User: The target is a DUF4180 domain-containing protein from Deinococcus, possibly just one domain of it, and the binder is a 64-residue minibinder.

Target sequence: MRDVAAVSDLGVILRAAADIPGLIGAAWGLEGVLLREDDLVPAFLDLRTGLLGELFQKCATYRLAVAFVVPDPAAHGERFTELAREHVAHPQIRFFREEGAAWAWLRGEGTAR

Starting binder: MSKLEENKKKLKELLEKAKKLNIPDKYFGFRFEKFPYAGIEPDDPELVEYLIKKAEKGIKKYLQ

This is the structural model for those sequences.
Amino acid sequence: MRDVAAVSDLGVILRAAADIPGLIGAAWGLEGVLLREDDLVPAFLDLRTGLLGELFQKCATYRLAVAFVVPDPAAHGERFTELAREHVAHPQIRFFREEGAAWAWLRGEGTAR
Amino acid sequence: MSKLEENKKKLKELLEKAKKLNIPDKYFGFRFEKFPYAGIEPDDPELVEYLIKKAEKGIKKYLQ
């Protein structure tokens, strides 16, 4: 039994910081969510805005695991690539190049401890 | 009592009402049976308001 969902299946698009509470609420009681680039407006992918960090911090606060599918981190610059590399094995927020691996982690196939 | 604290109290009352009535989670769009999740209560004004609206709609739909 898996208590995870794609953000898109929750009906949420993150356009501004004000949308973050709506994601947390729609995901309330889930153990984790799969996040795709299309769930975010470009401002979230620009690390200078702090929006992605705010999202991740809020998810961590409410213990919501995040599997973020980013097929090509380099497309978003060096700092984004470094962020993705730093989070390949993070216990709560992980970056994946492929959706299948992201689902495997969220469902406990790679994170059972 | 602040607006946030009033709303947190209202949310708790709504969730206790839903629990007493055995309302299935499908009416809420979130898992009220896991509230508070991992021992964490919602503490953001917008989050609390979101959950109140969902709980109110779910209870109303069930009782119709």

What does the site look like?

Reply: All structures and binding effects here are computed predictions, not laboratory measurements. The target offers a helical surface formed by Pro21, Gly22, Ile24 and Gly25, followed by a loop carrying Trp28, Gly29 and Leu30. Nearby are Lys58 and Tyr62 in a helix, Arg63 in a loop and Asp3 in a strand. The binder meets these with a long loop and its second helix. Each round mutates the template, meaning the best design so far.

User: Describe the change in predicted affinity resulting from Arg31→Tyr and Asp44→Val.

Reply: Predicted affinity falls. In the template's loop, Arg31 forms a salt bridge with target Asp3, and Asp44 forms one with target Lys58. Neutral replacements cannot do this, which may explain the loss, though the variant cannot be placed reliably.

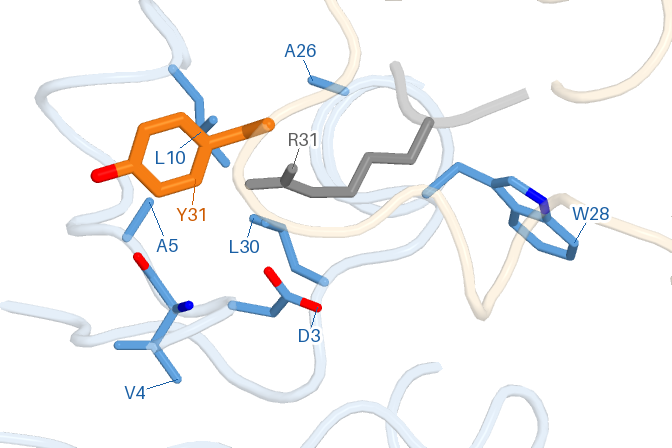
Arg31→Tyr overlaid on the template's pose near target Asp3, Trp28 and Leu30, with the old side chain gray, the new one orange and target residues blue. Dashes in these pictures mark polar contacts in a single prediction; the text counts only contacts that most of the models share.

User: Would Phe35→Met with Ile40→Phe be preferred over the template?

Reply: No, the template is predicted to bind better. Its loop rests Phe35 against target Trp28, and Ile40 against target Tyr62 and Arg63. The new contacts are uncertain, but both replacements are hydrophobic, so shape probably matters here.

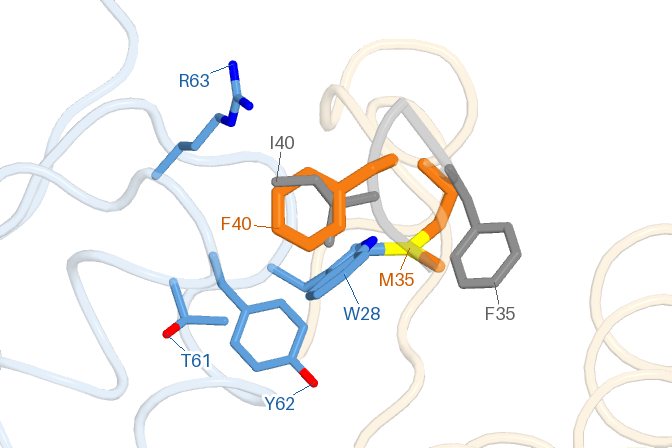
Phe35→Met and Ile40→Phe with target Trp28, Tyr62 and Arg63.

User: How do Arg31→Val and Tyr37→Ile affect recognition of the target?

Reply: Predicted recognition suffers. The loop gives up the charge facing target Asp3 and the ring lying against target Trp28 and Gly29. Shorter, branched side chains may not span those distances, but there is no dependable pose to check.

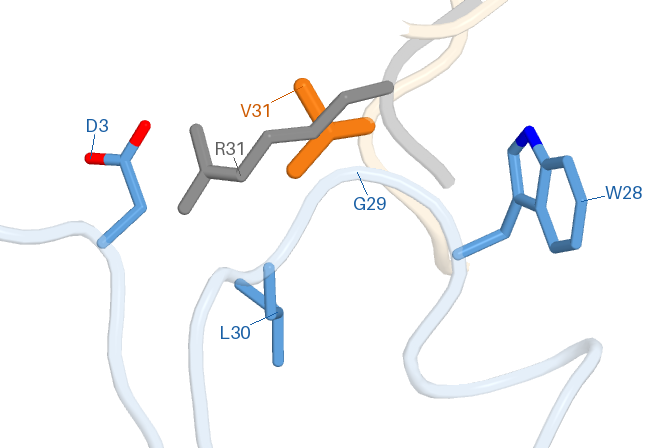
Arg31→Val with target Asp3, Trp28, Gly29 and Leu30.

User: What happens to predicted affinity with Tyr37→Glu and Leu63→Glu?

Reply: It holds about steady, and the template stays. Binder position 37 loses its contacts with target Trp28 and Gly29, while binder Leu47 gains one with Trp28, perhaps compensating. Position 63, in the binder's second helix, has no lasting target contact either way.

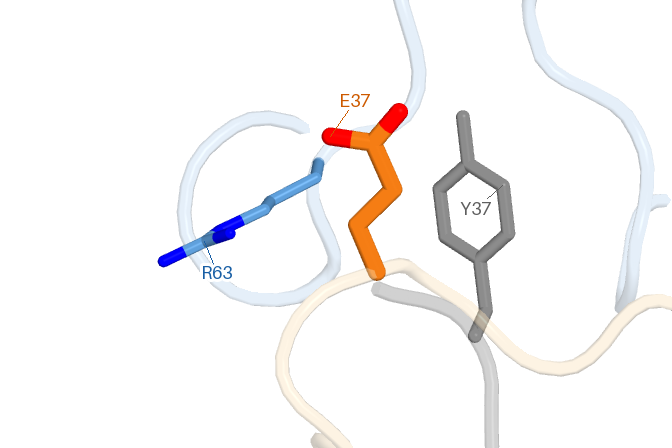
Tyr37→Glu near target Arg63, with the old binder overlaid on the new pose.

User: Would Lys34→Thr with Tyr37→Phe engage the target better than the template?

Reply: No, weaker binding is expected. Threonine cannot keep the salt bridge from loop residue Lys34 to target Asp3, and phenylalanine drops the hydroxyl at binder position 37. With the variant's placement unresolved, either could be responsible.

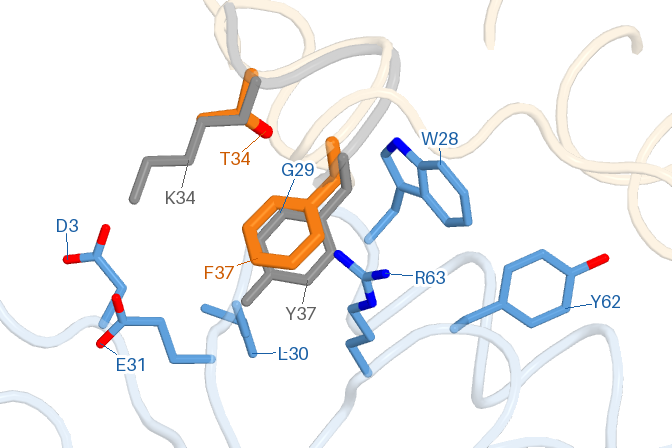
Lys34→Thr and Tyr37→Phe with target Asp3, Trp28 and Gly29.

User: Help me understand the effect of Ala38→Trp and Pro42→Trp on recognition.

Reply: Modelled recognition worsens. In the binder's loop, Ala38 only grazes target Arg63, and Pro42 sits against target Trp28. Two bulky rings might crowd the interface, or losing proline might loosen the loop; the new arrangement is too uncertain to tell.

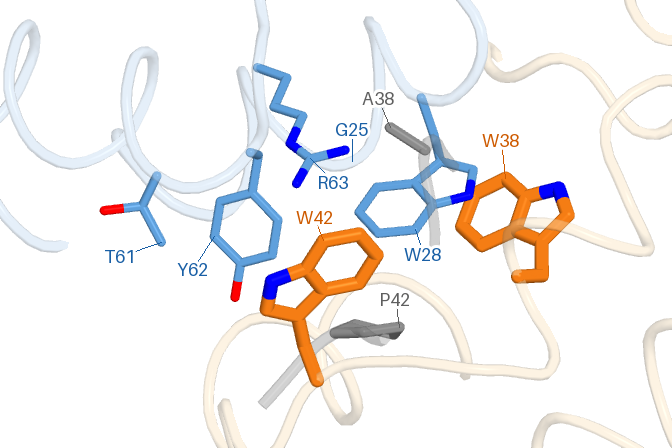
Ala38→Trp and Pro42→Trp with target Trp28, Tyr62 and Arg63.

User: How does predicted affinity respond to Phe30→Arg and Ala38→Ser?

Reply: It drops. The binder's Phe30 leans on target Trp28, and both mutations make the loop more polar. Poorer hydrophobic contact is a plausible cause, although no trustworthy pose emerges.

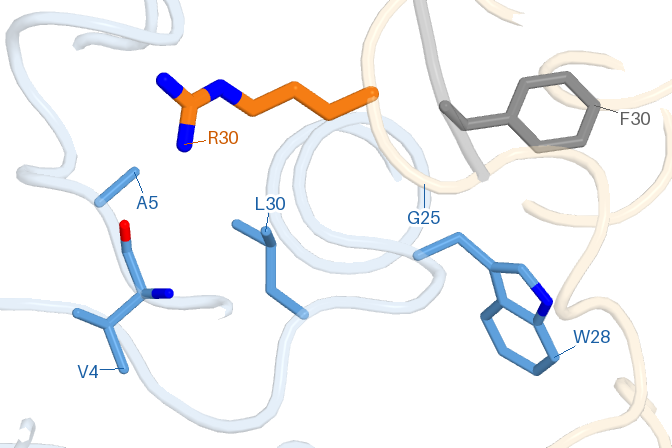
Phe30→Arg overlaid on the template's pose near target Gly25, Trp28 and Leu30.

User: Is Glu41→Gln with Asp44→Arg preferable to the template?

Reply: No, the predictions favor the template. Its loop residue Glu41 only brushes target Trp28 and Tyr62, whereas Asp44 pairs with target Lys58 and hydrogen-bonds to Tyr62. Arginine could repel that lysine, but its position is not established.

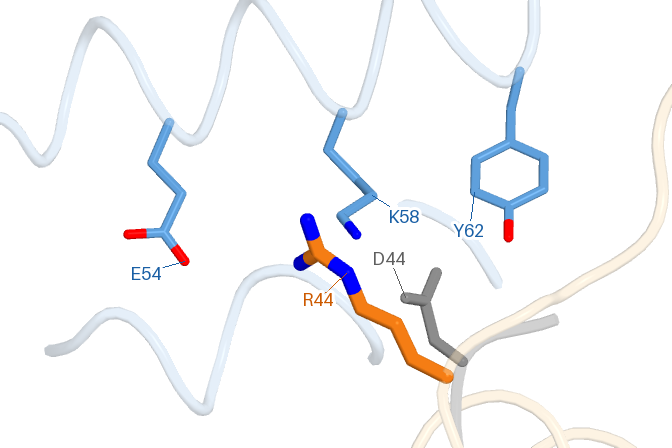
Asp44→Arg overlaid on the template's pose near target Glu54, Lys58 and Tyr62.

User: What do Lys34→Tyr and Asp43→Tyr do to recognition?

Reply: It is predicted to suffer. The loop loses a positive charge facing target Asp3. Binder Asp43 hydrogen-bonds to target Tyr62 through its backbone, so replacing that side chain may act through loop shape. Neither tyrosine can be located with confidence.

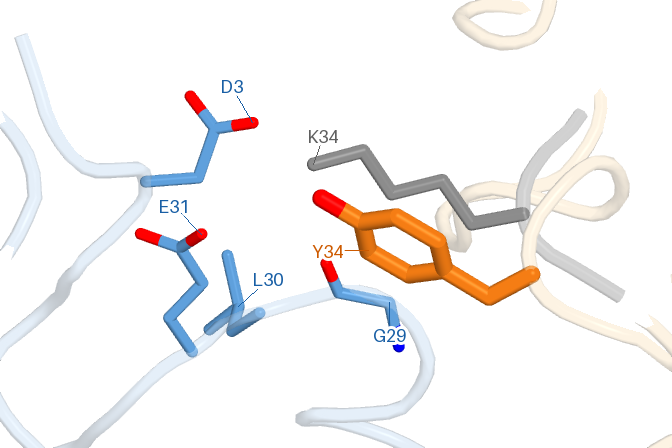
Lys34→Tyr with target Asp3, Gly29 and Glu31.

User: Describe the affinity change expected from Ile40→Gln and Asp43→Leu.

Reply: Expected affinity declines. Glutamine puts a polar amide where binder Ile40 made nonpolar contact with target Tyr62 and Arg63, and leucine may disturb the loop near its backbone bond to Tyr62. Without a reliable pose, both explanations are tentative.

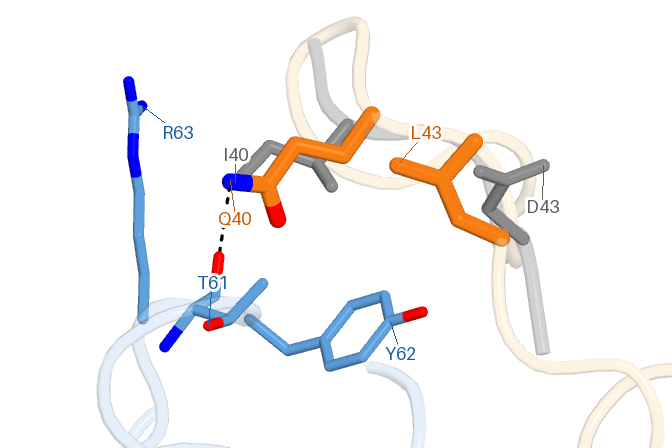
Ile40→Gln and Asp43→Leu with target Thr61, Tyr62 and Arg63.

User: Would Lys26→Ser with Leu51→Phe be preferred?

Reply: No, the two designs are predicted to bind about equally, so the starting design remains the template. Binder loop position 26 has no steady contact before or after. In the second helix, Leu51 skims target Gly25, while Phe51 settles against Gly25 and Trp28. That gain may be offset because target Trp28 loses its contact with binder Phe30 and its backbone hydrogen bond with binder Arg31.

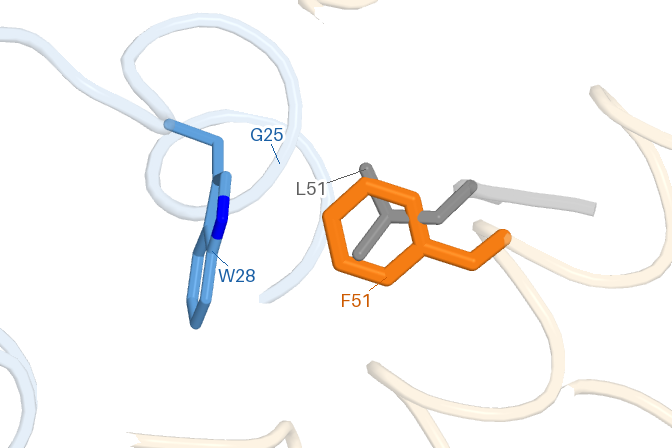
Leu51→Phe with target Gly25 and Trp28.

User: How is recognition affected by Phe35→Ile and Asp43→Trp?

Reply: Computed recognition weakens. The loop loses an aromatic partner for target Trp28 and gains bulk at the residue whose backbone bonds to target Tyr62. Either might hurt, and the variant's contacts are unclear.

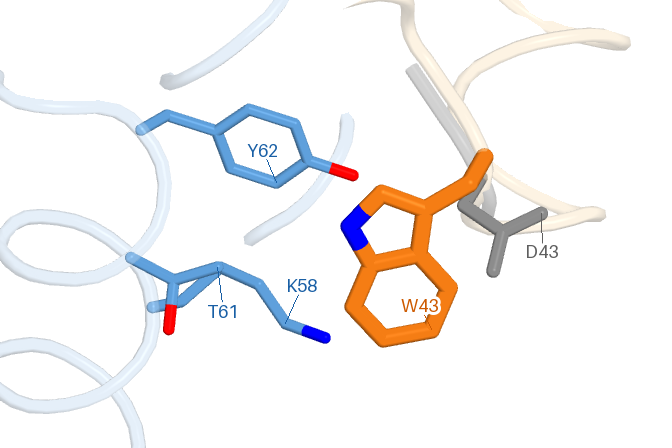
Asp43→Trp with target Lys58, Thr61 and Tyr62.

User: What change in predicted affinity follows Tyr50→Trp and Leu51→Phe?

Reply: Predicted affinity rises sharply, and this becomes the template. In the second helix, Trp50 covers target Gly22 and Gly25 as tyrosine did, and Phe51 meets target Gly25 and Trp28. Glycines leave the helix backbone exposed, which probably suits broad, flat rings.

Binder Lys34 gains a backbone hydrogen bond to target Trp28. Binder Phe30 and Arg31 again lose their links to that residue, and Arg31 also leaves target Gly29. Since Phe51 brought no net gain alongside Lys26→Ser, Trp50 or the pairing of the rings likely matters, though Trp50 is not tested alone.

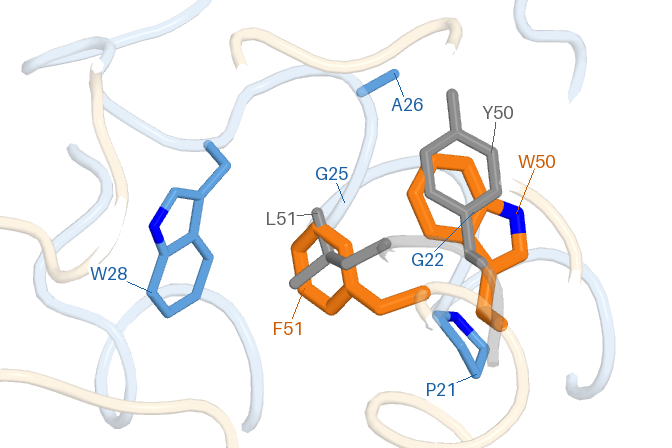
Tyr50→Trp and Leu51→Phe with target Gly22, Gly25 and Trp28.

User: Would Glu33→Ser with Ala38→Leu be preferred over this template?

Reply: Yes, it is predicted to bind better, and both loop mutations carry forward. Leu38 reaches target Arg63, where alanine had no lasting contact, possibly using the nonpolar stretch of the arginine. Binder position 33 makes no steady contact, and Lys34 loses its backbone bond to target Trp28. The leucine is the visible explanation, but serine could contribute.

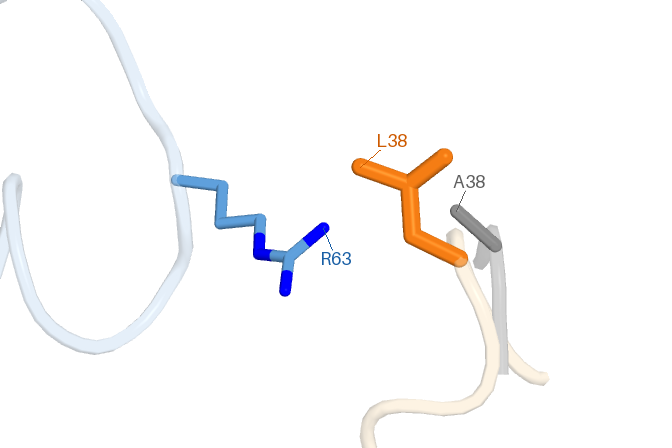
Ala38→Leu with target Arg63.

User: Explain the effect of Tyr27→Ile and Ile40→Glu on recognition.

Reply: Predicted recognition suffers badly, so neither is kept. Binder loop position 27 has no stable target contact in either form. Ile40 nestles against target Tyr62 and Arg63, but Glu40 hardly reaches them, despite its charge complementing the arginine.

Binder Tyr37 also leaves target Trp28 and Gly29, Arg31 trades a hydrogen bond to target Ala26 for a salt bridge with target Asp3, and binder Asp44 gains a backbone bond to Tyr62. This suggests that the loop shifts on losing a hydrophobic anchor.

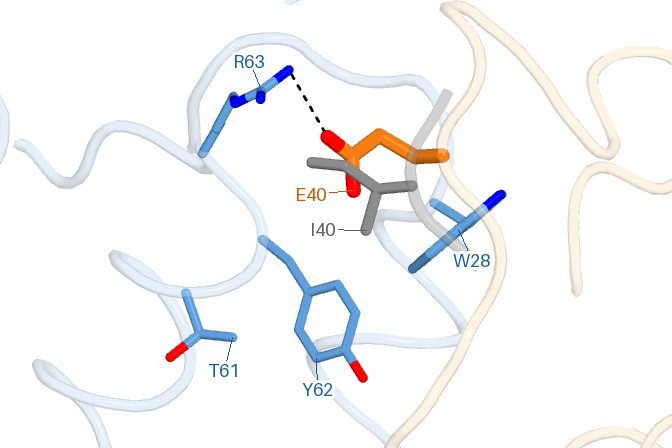
Ile40→Glu with target Trp28, Tyr62 and Arg63.

User: Describe the predicted affinity after Tyr37→Phe and Asp44→Ser.

Reply: It falls steeply, and the template stands. The binder's Phe37 touches target Trp28, Gly29 and Leu30, but lacks the hydroxyl that bonds to the Leu30 backbone in this template. Its Ser44 loses the salt bridge to target Lys58 and the hydrogen bond to target Tyr62, which it now only grazes. These polar losses probably explain the drop, in unknown shares.

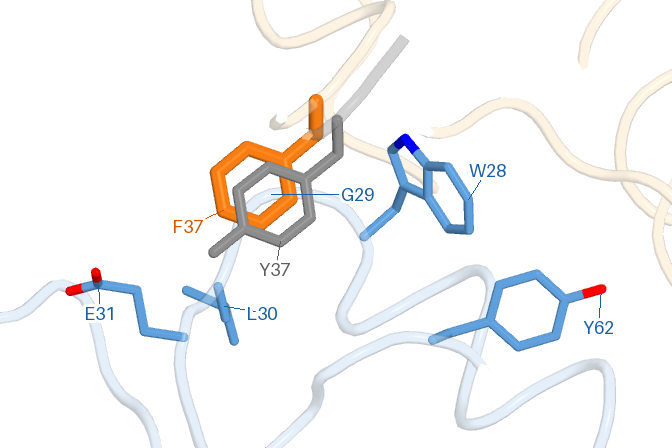
Tyr37→Phe with target Trp28, Gly29 and Leu30.

User: Would Phe32→Ala with Glu46→Asp be preferred for engaging the target?

Reply: Yes, modelled binding improves, making this the template. Binder loop position 32 has no persistent contact either way, and Asp46, in the second helix, rests on target Pro21 as glutamate did. Binder Asp44 gains a backbone hydrogen bond to target Tyr62, but the mutated residues' own contacts do not explain the gain.

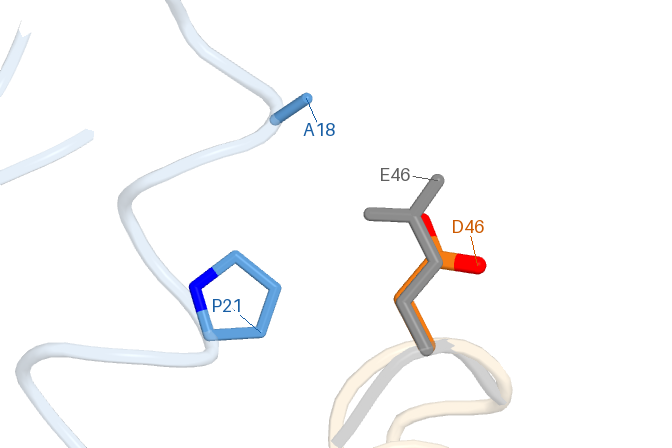
Glu46→Asp with target Ala18 and Pro21.

User: Which design is best overall?

Reply: The one from that round, carrying Phe32→Ala, Glu33→Ser, Ala38→Leu, Glu46→Asp, Tyr50→Trp and Leu51→Phe. It is predicted to bind far better than the start, with a confidently modelled interface.

Final binder: MSKLEENKKKLKELLEKAKKLNIPDKYFGFRASKFPYLGIEPDDPDLVEWFIKKAEKGIKKYLQ

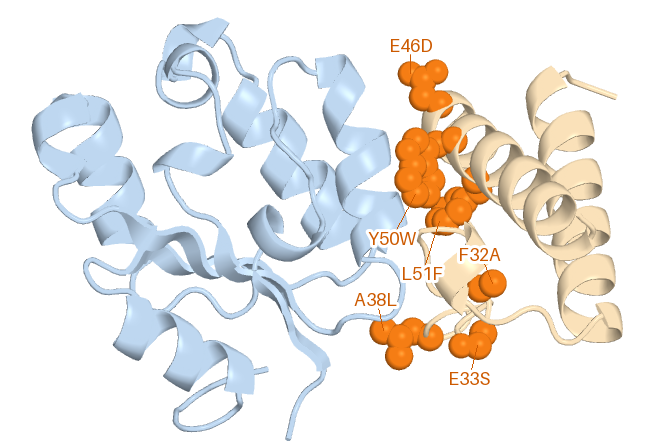
The final complex, with the target pale blue, the binder pale orange and side chains that differ from the start as orange spheres.

User: What does this target want from a binder?

Reply: Because mutations come in pairs, individual preferences are inferred. On the binder's helix, the predictions favor broad aromatics at 50 and 51 over target Gly22, Gly25 and Trp28, with binder Leu47 against target Pro21, Ile24 and Tyr62.

In the binder's loop, they favor aliphatic Leu38 and Ile40 by target Arg63, acidic Asp44 facing target Lys58, and Phe35, Tyr37 and Pro42 around target Trp28. Tyr37 appears replaceable in the starting design, but its hydroxyl may matter once it bonds to the target's backbone. Binder Arg31, Lys34 and Asp43 are safest retained, since every variant changing them fares worse, although the final design lacks the salt bridges to target Asp3.

The predictions argue against polar or aromatic residues at binder position 40, large hydrophobic ones at 43, and removing the ring at 35 or the negative charge at 44.